The target was a DUF4158 domain-containing protein from Actinomycetes.

Target sequence: MVEYLGEQLDIEDVSCVKQYTERKPTAYQHAWEIRDAYAYHEYDDAEWGRKFRTFLHGRAWTHDEGLVALFNQAVGWMRRHRVLLPGVSVLARKVSEVRTAAEKRLHATVSRAAHRADATLPGDLVATLVTPEDARFSELERLRRPPTRTTGTAFARSLERADEIGAFQLGRVRLSQVPPNRLAALARYGLGSKAASLERAEEPKRTAMLTAVMRHLEAKAIDEALDLFQVLMATRLISTAKRATEKERLFTLPQLEKASRMLARGPSPRPHRVLTRRHSGAARVRCC

Starting binder: MSKDYKKLNLDDFTLEDWEKLLKLYEKYYSKSDNSQESKKELLEKIQKAVIEIFERQKKKKKK

Modelled complex:
């Protein structure tokens, strides 16, 4: 902090910035002289204060950043626009306020979108947090589990999982005004949280997290089912062809060659391996 | 969409069954569209085909 204040003015002692906040005649007079000489704007200037707040609120909305990262962005902006820096505690408090406001806006925006899509949807989402009496895991935890094997049973479960998530019809939730990075971060936060913690969360945060989580899981479940299908298609077509009569084997040779080419597009030396990377591209199986 | 997949056995799939499923995957791949909507459409077609195969197998076992 001290170093960047000195760097901003090149020749000024950091103590001069603190003096500019005092209403002593000499300190005030020196502040005006420095501002005029270097074409700098005061932090509390009406026009530049508004421009700064517009930047900071916009940045906090579009980026999921920690407090320090957003603070550094604020400092960078003021340096670029020749705005005199306030005291460290003043700026830190403002950055914290803006960051908190952006989070509240995100939760409210996503929760309202869920309610507008279907008044019963928030309740249905919250119901996934309940662990049934005869189960070890909540419905949400069951839906979060990716396939861990390359078997017919795992494939059947992956199709069932996609159906269960699809039943929420999350395509109805209009989220176009929410920055994709913020929505993705909200989903990651909810996926990293225990069901009990999500259940105790205050509204609108709880519904917002569950909406983001379930929207993410819809896409992920589809991707994982298709990835598993690709592996099973190649391996099971080959094993089925080995059991077939000679005539049937000759009939399926083009399909076997095609399946081999599909697998060769990515590394797939072990078709029974669990998918090691999330991706929305062409279906591939990767070894860790 | 709420079909019971629990009794699905891929070992009972014939070569013809697998060829049908492969053709669905090829249609998706030939479009060169990696959109989530195309993936969802493909998966829905695969689900429908798998259910039809399972129902065919169930009828044979009842005989």
């Amino acid at each position: 902090m001290v170093e960047y204040l000195g760097e901003q003015l090149d020749i000024e002692d950091v103590s001069c910035v603190k003096q500019y906040t005092e209403r002593k005649p000499t300190a005030y007079q020196h502040a005006w002289e420095i501002r005029d000489a270097y074409a700098y704007h005061e932090y509390d200037d009406a026009e530049w204060g508004r421009k700064f707040r517009t930047f900071l609120h916009g940045r906090a909305w579009t980026h999921d950043e920690g407090l320090v990262a957003l603070f550094n962005q604020a400092v960078g902006w003021m340096r670029r626009h020749r705005v005199l820096l306030p005291g460290v505690s003043v700026l830190a408090r403002k950055v914290s306020e803006v960051r908190t406001a952006a989070e509240k806006r995100l939760h409210a925006t996503v929760s309202r979108a869920a309610h507008r899509a279907d008044a019963t949807l928030p309740g249905d989402l919250v119901a996934t947090l309940v662990t049934p009496e005869d189960a070890r895991f909540s419905e949400l935890e069951r839906l979060r589990r990716p396939p861990t094997r390359t078997t017919g049973t795992a494939f059947a479960r992956s199709l069932e999982r996609a159906d269960e998530i699809g039943a929420f019809q999350l395509g109805r939730v209009r989220l176009s005004q929410v920055p994709p990075n913020r929505l993705a971060a909200l989903a990651r936060y909810g996926l990293g949280s225990k069901a009990a913690s999500l259940e105790r969360a205050e509204e609108p945060k709880r519904t917002a997290m569950l909406t983001a989580v379930m929207r993410h899981l819809e896409a992920k479940a589809i991707d994982e089912a298709l990835d598993l299908f690709q592996v099973l298609m190649a391996t099971r077509l080959i094993s089925t062809a080995k059991r077939a009569t000679e005539k049937e084997r000759l009939f399926t040779l083009p399909q076997l060659e095609k399946a081999s080419r599909m697998l060769a597009r990515g590394p797939s030396p072990r078709p029974h391996r669990v998918l090691t990377r999330r991706h929305s591209g062409a279906a591939r199986v990767r070894c860790c | 969409m709420s079909k019971d997949y629990k009794k699905l056995n891929l070992d009972d799939f014939t070569l013809e069954d697998w060829e049908k499923l492969l053709k669905l995957y090829e249609k998706y791949y030939s479009k060169s569209d990696n959109s989530q909507e195309s993936k969802k459409e493909l998966l829905e077609k695969i689900q429908k085909a798998v259910i039809e195969i399972f129902e065919r197998q169930k009828k044979k076992k009842k005989k």

Every structure and binding outcome described here was computed, and none was measured in an experiment.

## Round 1

On this prediction, changing the binder's Y to V at position 5, W to M at position 18 and V to M at position 50 would weaken binding. Y5, in the N-terminal loop, had covered target A156, L159 and E160, whereas valine reached only A156. M18, in helix 1, lost target T240, and M50, in helix 2, traded target L159 for F155. Losing broad aromatic surfaces may have hurt, but the whole binder also shifted. The starting design remained the parent.

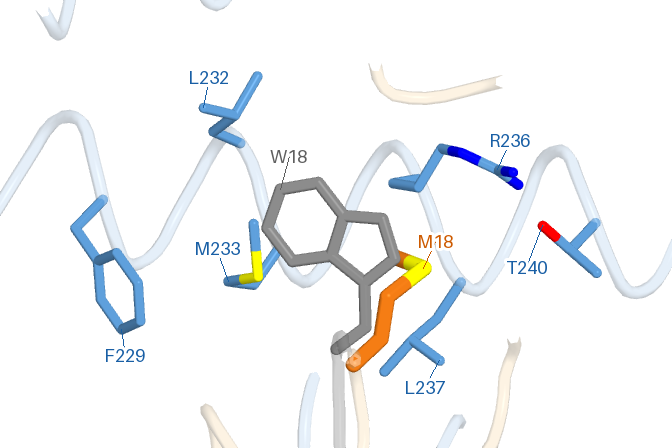
W to M at position 18 near target M233, R236, L237 and T240, with the old side chain gray, the new one orange and target residues blue. Dashes in these pictures mark polar contacts in a single prediction; the description keeps to bonds found in a majority of the models.

## Round 2

According to the structural model, L to E at position 8, F to I at position 13 and E to P at position 19 greatly decreased binding. Glutamate only grazed target A156, where L8 had rested, and position 13 made little contact either way. P19 kept target Q255 but lost F251. Proline lacks a backbone NH and may have strained helix 1, though its effect was not isolated. The changes were dropped.

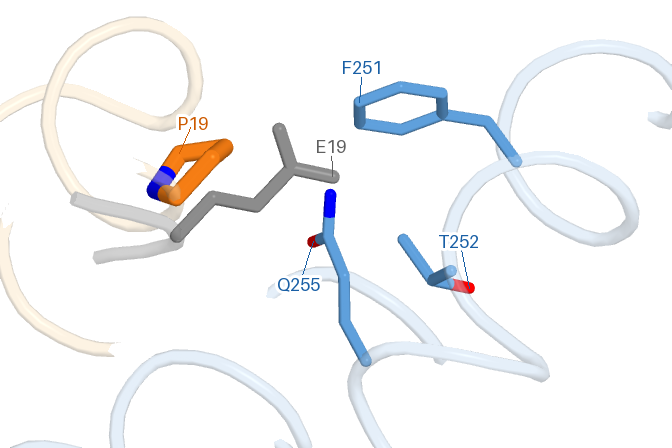
E to P at position 19 beside target F251, T252 and Q255.

## Round 3

With L to E at position 8, E to W at position 19 and K to L at position 39, predicted binding weakened sharply. E8 made no lasting contact, and W19, despite its size, lay against only target Q255. In helix 2, L39 still touched target L226 but could not replace the lysine's salt bridge to target D223. That lost charge pair was one plausible cost, and the parent stood.

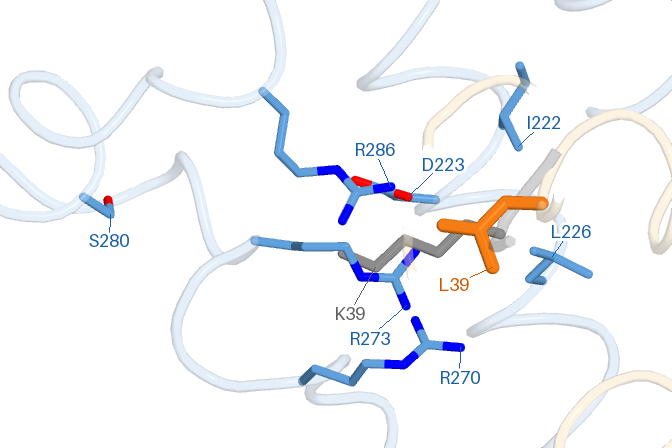
K to L at position 39 near target I222, D223 and L226.

## Round 4

The predicted outcome of L to Q at position 10 for engagement of the target was a loss. The loop leucine had nestled against target G152, L232 and R236. Glutamine added a hydrogen bond to the G152 backbone but let go of L232. This lone change, which was discarded, suggested that the site valued hydrophobic contact above an extra hydrogen bond.

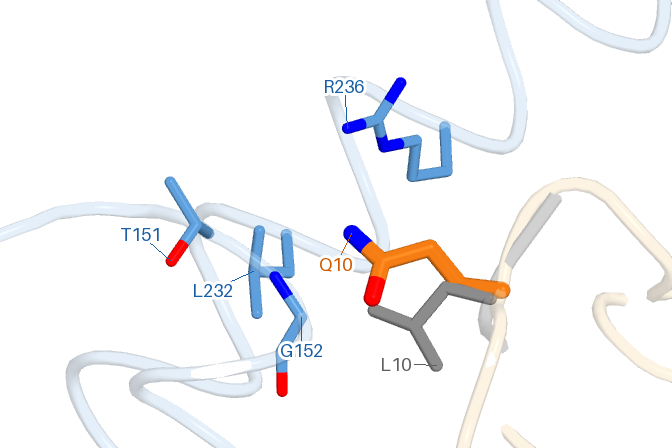
L to Q at position 10 among target G152, L232 and R236.

## Round 5

On this prediction, E to D at position 19 would make binding little different. The shorter acid gave up target F251 and formed a hydrogen bond to target Q255. The exchange may simply have balanced out, and the glutamate's extra reach appeared dispensable. The parent kept E19.

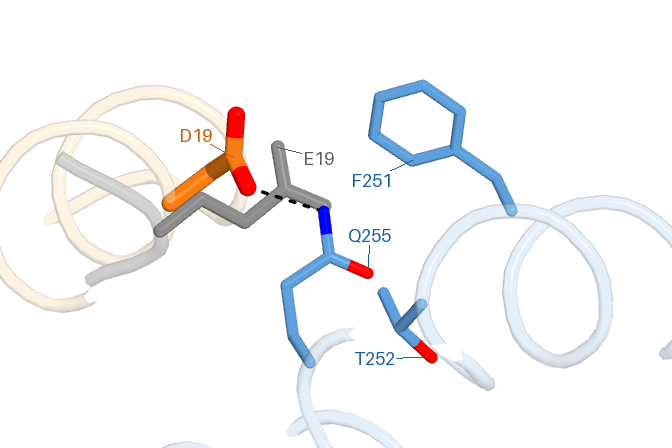
E to D at position 19 beside target F251, T252 and Q255.

## Round 6

According to the structural model, L to E at position 15 and V to I at position 50 left binding essentially unaffected. L15, in helix 1, had lain across target T240, A241, A244, E248 and T252. As the binder repositioned, glutamate replaced all this with a salt bridge to target R243, while I50 met target F155 instead of L159. New contacts may have offset the lost packing. Neither change was retained.

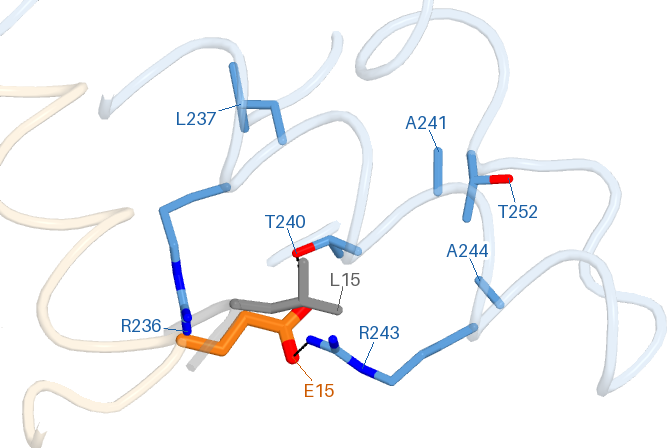
L to E at position 15 near target T240, A241, R243, A244 and T252.

## Round 7

With L to N at position 15 and N to T at position 34, predicted binding held roughly steady. The binder again settled differently: N15 hydrogen-bonded to target R236, and binder D11 lost its salt bridge to that arginine. Loop position 34 had no persistent contact before or after. Position 15 thus seemed to tolerate polar residues despite the leucine's broad footprint. The parent was unchanged.

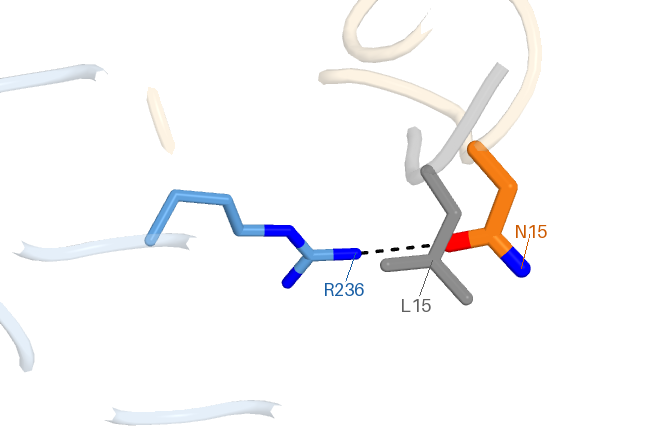
L to N at position 15 near target R236, with the old binder overlaid on the new pose.

## Round 8

The predicted outcome of L to V at position 10, E to Y at position 26 and V to Y at position 50 was a large loss. The smaller V10 touched only target G152. In helix 1, Y26 still lay against target K258 and M262 but forfeited the K258 salt bridge, and Y50 moved from target L159 to F155. An underfilled site and a missing charge pair could both have contributed. The set was rejected.

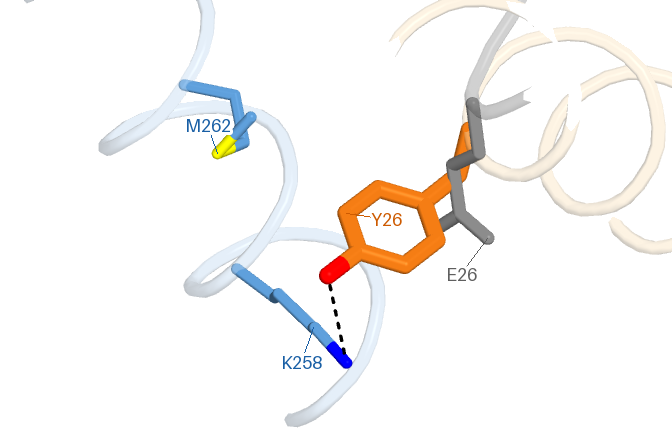
E to Y at position 26 beside target K258 and M262.

## Round 9

On this prediction, F to M at position 13, L to S at position 21 and Y to R at position 25 would make binding much weaker. The variant could not be placed reliably, so its contacts were unknown. In the parent, which stayed, helix 1 residues L21 and Y25 both covered target F229, and Y25 also met target Q230, M233 and M262. A small polar residue and a charged one probably suited this largely hydrophobic patch poorly.

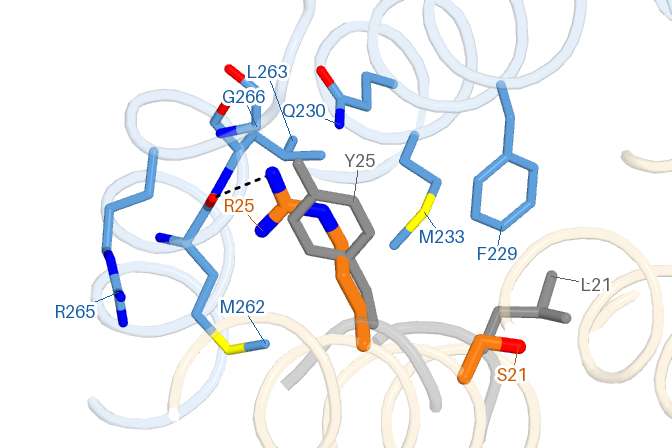
Y to R at position 25 and L to S at position 21, with target F229, Q230, M233 and M262.

## Round 10

According to the structural model, L to M at position 8, L to I at position 42 and L to V at position 43 left binding about the same. M8 drifted off target A156. In helix 2, I42 kept target L226, while V43 held target I222 and L226 but lost L159 and A225. Binder I46 picked up target F155 and L159, perhaps compensating. These conservative swaps were not carried forward.

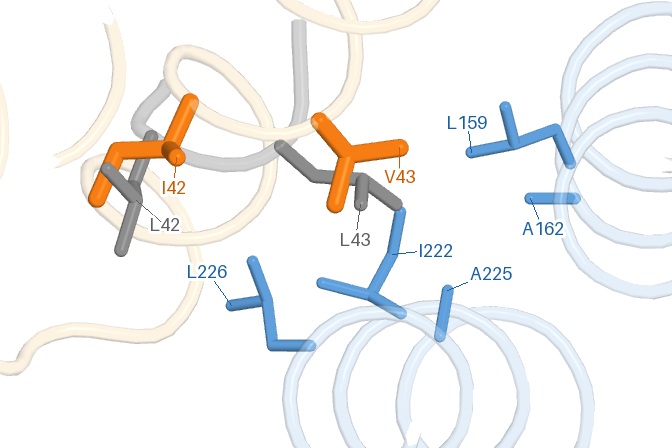
L to V at position 43 and L to I at position 42 near target L159, I222, A225 and L226.

## Round 11

With M to N at position 1, L to D at position 10 and L to Y at position 42, predicted binding fell steeply. N1 lost target D163, and Y42 hardly reached target L226. D10 left target L232, hydrogen-bonded to the G152 backbone and formed a salt bridge with target R236, while binder D11 lost its own. The charge pair had merely moved, apparently at the cost of hydrophobic contact, though the other changes may have shared the blame. The parent stood.

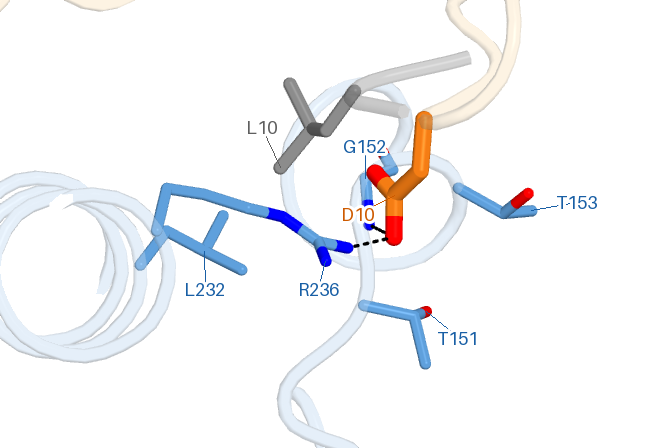
L to D at position 10 among target G152, L232 and R236.

## Round 12

The predicted outcome of L to F at position 10 and Q to K at position 47 was an improvement. F10 kept target G152 and L232 and, in place of packing against R236, reached target F155. In helix 2, K47 stayed against target L159, exchanging a hydrogen bond to its backbone for a salt bridge with target D163. Aromatic contact, charge pairing or both may have helped. This variant became the parent.

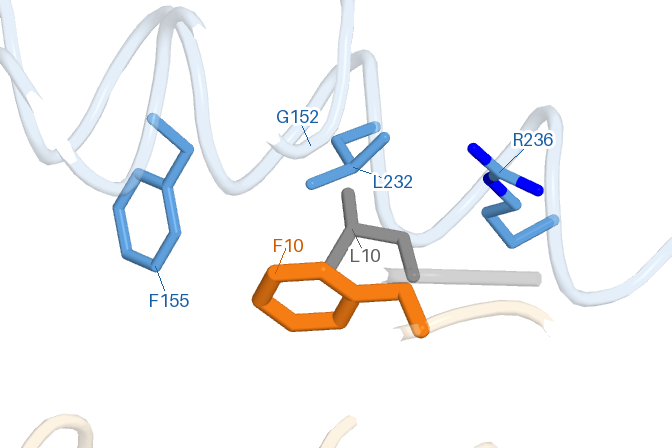
L to F at position 10 among target G152, F155, L232 and R236.

## Round 13

On this prediction, E to V at position 19 would make binding stronger. In the new parent, E19 only brushed target L237. Valine sat against target T252 and Q255, and binder L22 gained target L237, although F10 slipped off target L232. A compact, uncharged side chain seemed to seat this part of helix 1 better. V19 joined the parent.

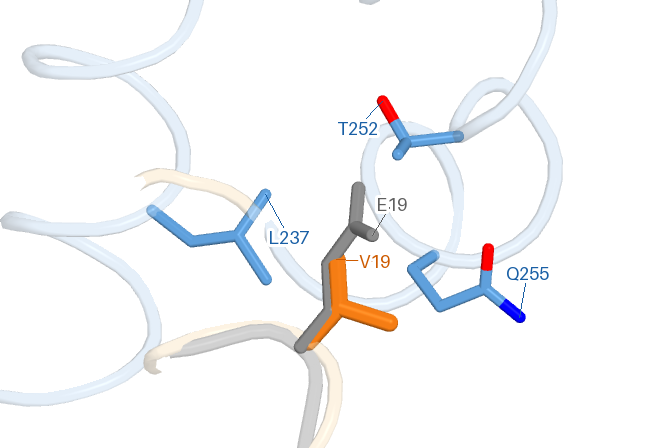
E to V at position 19 near target L237, T252 and Q255, with the old binder overlaid on the new pose.

## Round 14

According to the structural model, L to F at position 22, Y to I at position 29 and I to V at position 46 greatly decreased binding. No trustworthy arrangement emerged, so any explanation was tentative. L22 had fitted among target M233, L237, Q255 and M262, where a rigid ring might have been crowded. I46 had touched target F229, and Y29 had lacked stable contact in this parent. The changes were abandoned.

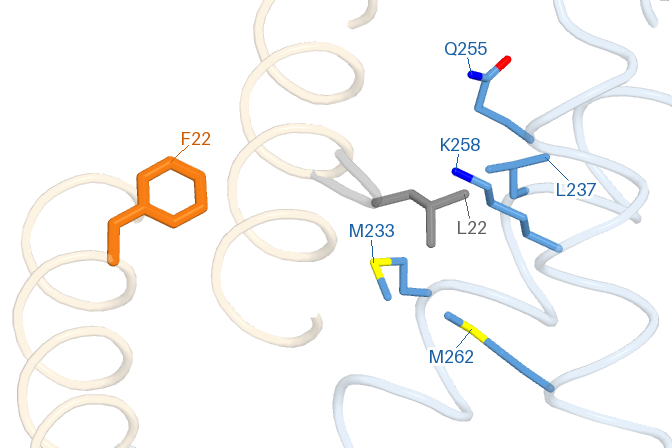
L to F at position 22 near target M233, L237, Q255 and M262, with the variant overlaid on the parent's pose.

## Round 15

With L to M at position 22, Y to W at position 25 and V to M at position 50, predicted binding barely moved. Flexible M22 kept the leucine's partners and added target A259. W25 extended to target L226 but lost the tyrosine's hydrogen bond to target Q230, and M50 lay against target F155 and F229. The contacts did not explain why wider coverage brought no gain. The parent stayed.

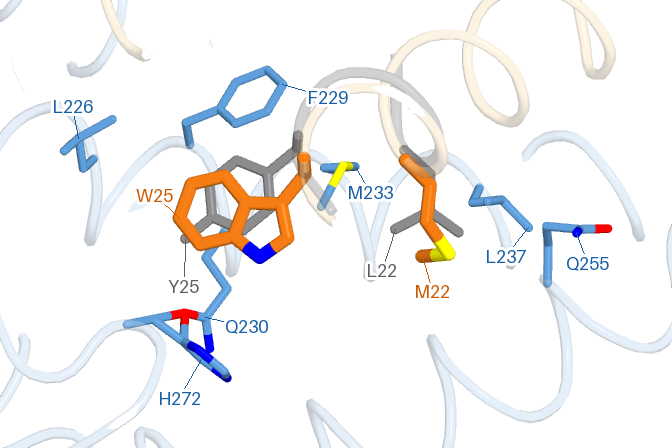
L to M at position 22 and Y to W at position 25 near target L226, F229, Q230, M233, L237 and Q255.

## Round 16

The predicted outcome of Q to R at position 36 was essentially no change. In helix 2, arginine still touched target A219, but it lost the glutamine's hydrogen bond to that residue's backbone and came close to the like charge of target R215. Solvent exposure may have softened both costs. Q36 was kept.

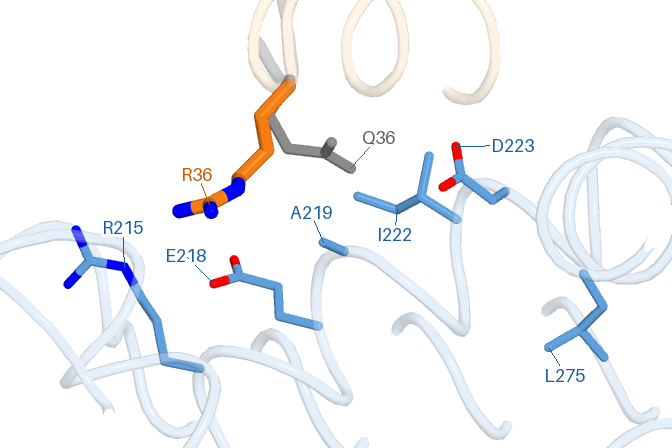
Q to R at position 36 near target R215 and A219.

## Round 17

On this prediction, K to E at position 20, Y to W at position 25 and F to D at position 54 would make binding stronger. W25 gave up the hydrogen bond to target Q230 but spanned target L226, F229, Q230, M233 and M262. Positions 20 and 54 made no sustained contact before or after. The larger ring was a plausible contributor, yet it had brought no net gain in round 15, so indirect effects of the added acids could not be excluded. All three changes were kept.

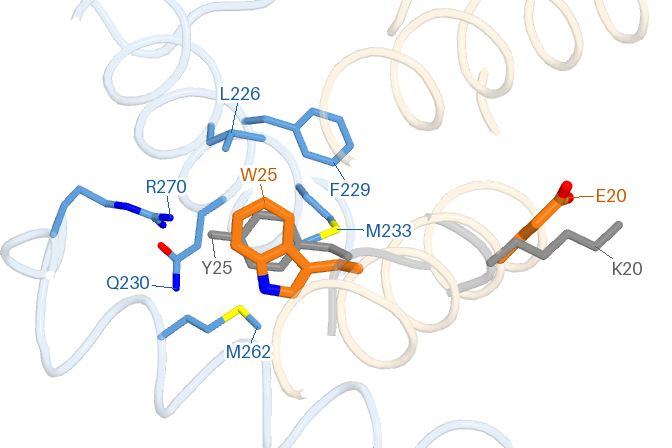
Y to W at position 25 and K to E at position 20, with target L226, F229, Q230, M233 and M262.

## The final design

The round 17 design was the best overall, with a confidently modelled interface and far better predicted binding than the start. It carried F10, V19, E20, W25, K47 and D54.

Final binder: MSKDYKKLNFDDFTLEDWVELLKLWEKYYSKSDNSQESKKELLEKIKKAVIEIDERQKKKKKK

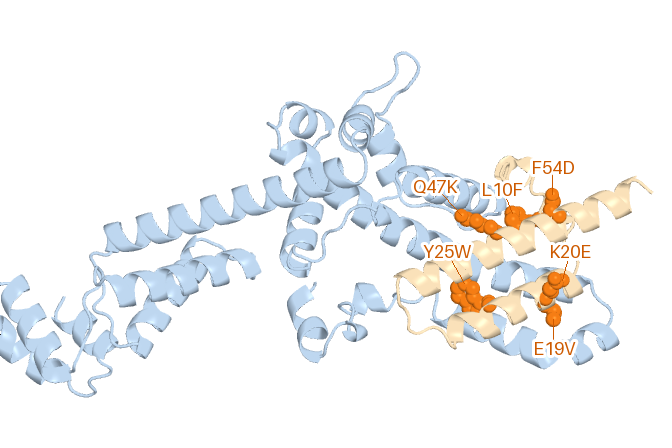
The final complex, with the target pale blue, the binder pale orange and side chains that differ from the start as orange spheres.

The predictions favored a hydrophobic face along the target's helices. Binder position 10 suited a large nonpolar residue near target G152 and F155, and position 19 a compact valine near target T252 and Q255. Binder W18, L21, L22 and an aromatic residue at 25 covered the patch around target F229, M233 and L237. Binder Y5 lay over target A156 and L159, while aliphatic residues at 42, 43 and 46 covered target L159, I222, L226 and F229.

Around this face, the favored designs paired binder D11 with target R236, E26 with target K258, K39 with target D223, K40 with target E218 and K47 with target D163. Binder positions 15 and 36 appeared forgiving.

The clearest thing to avoid was a polar residue at position 10. On weaker evidence, from combined changes, the predictions also disfavored shrinking positions 5, 10 or 18, glutamate at 8, proline or tryptophan at 19, serine at 21, phenylalanine at 22, arginine at 25, and removing the charge at 26 or 39.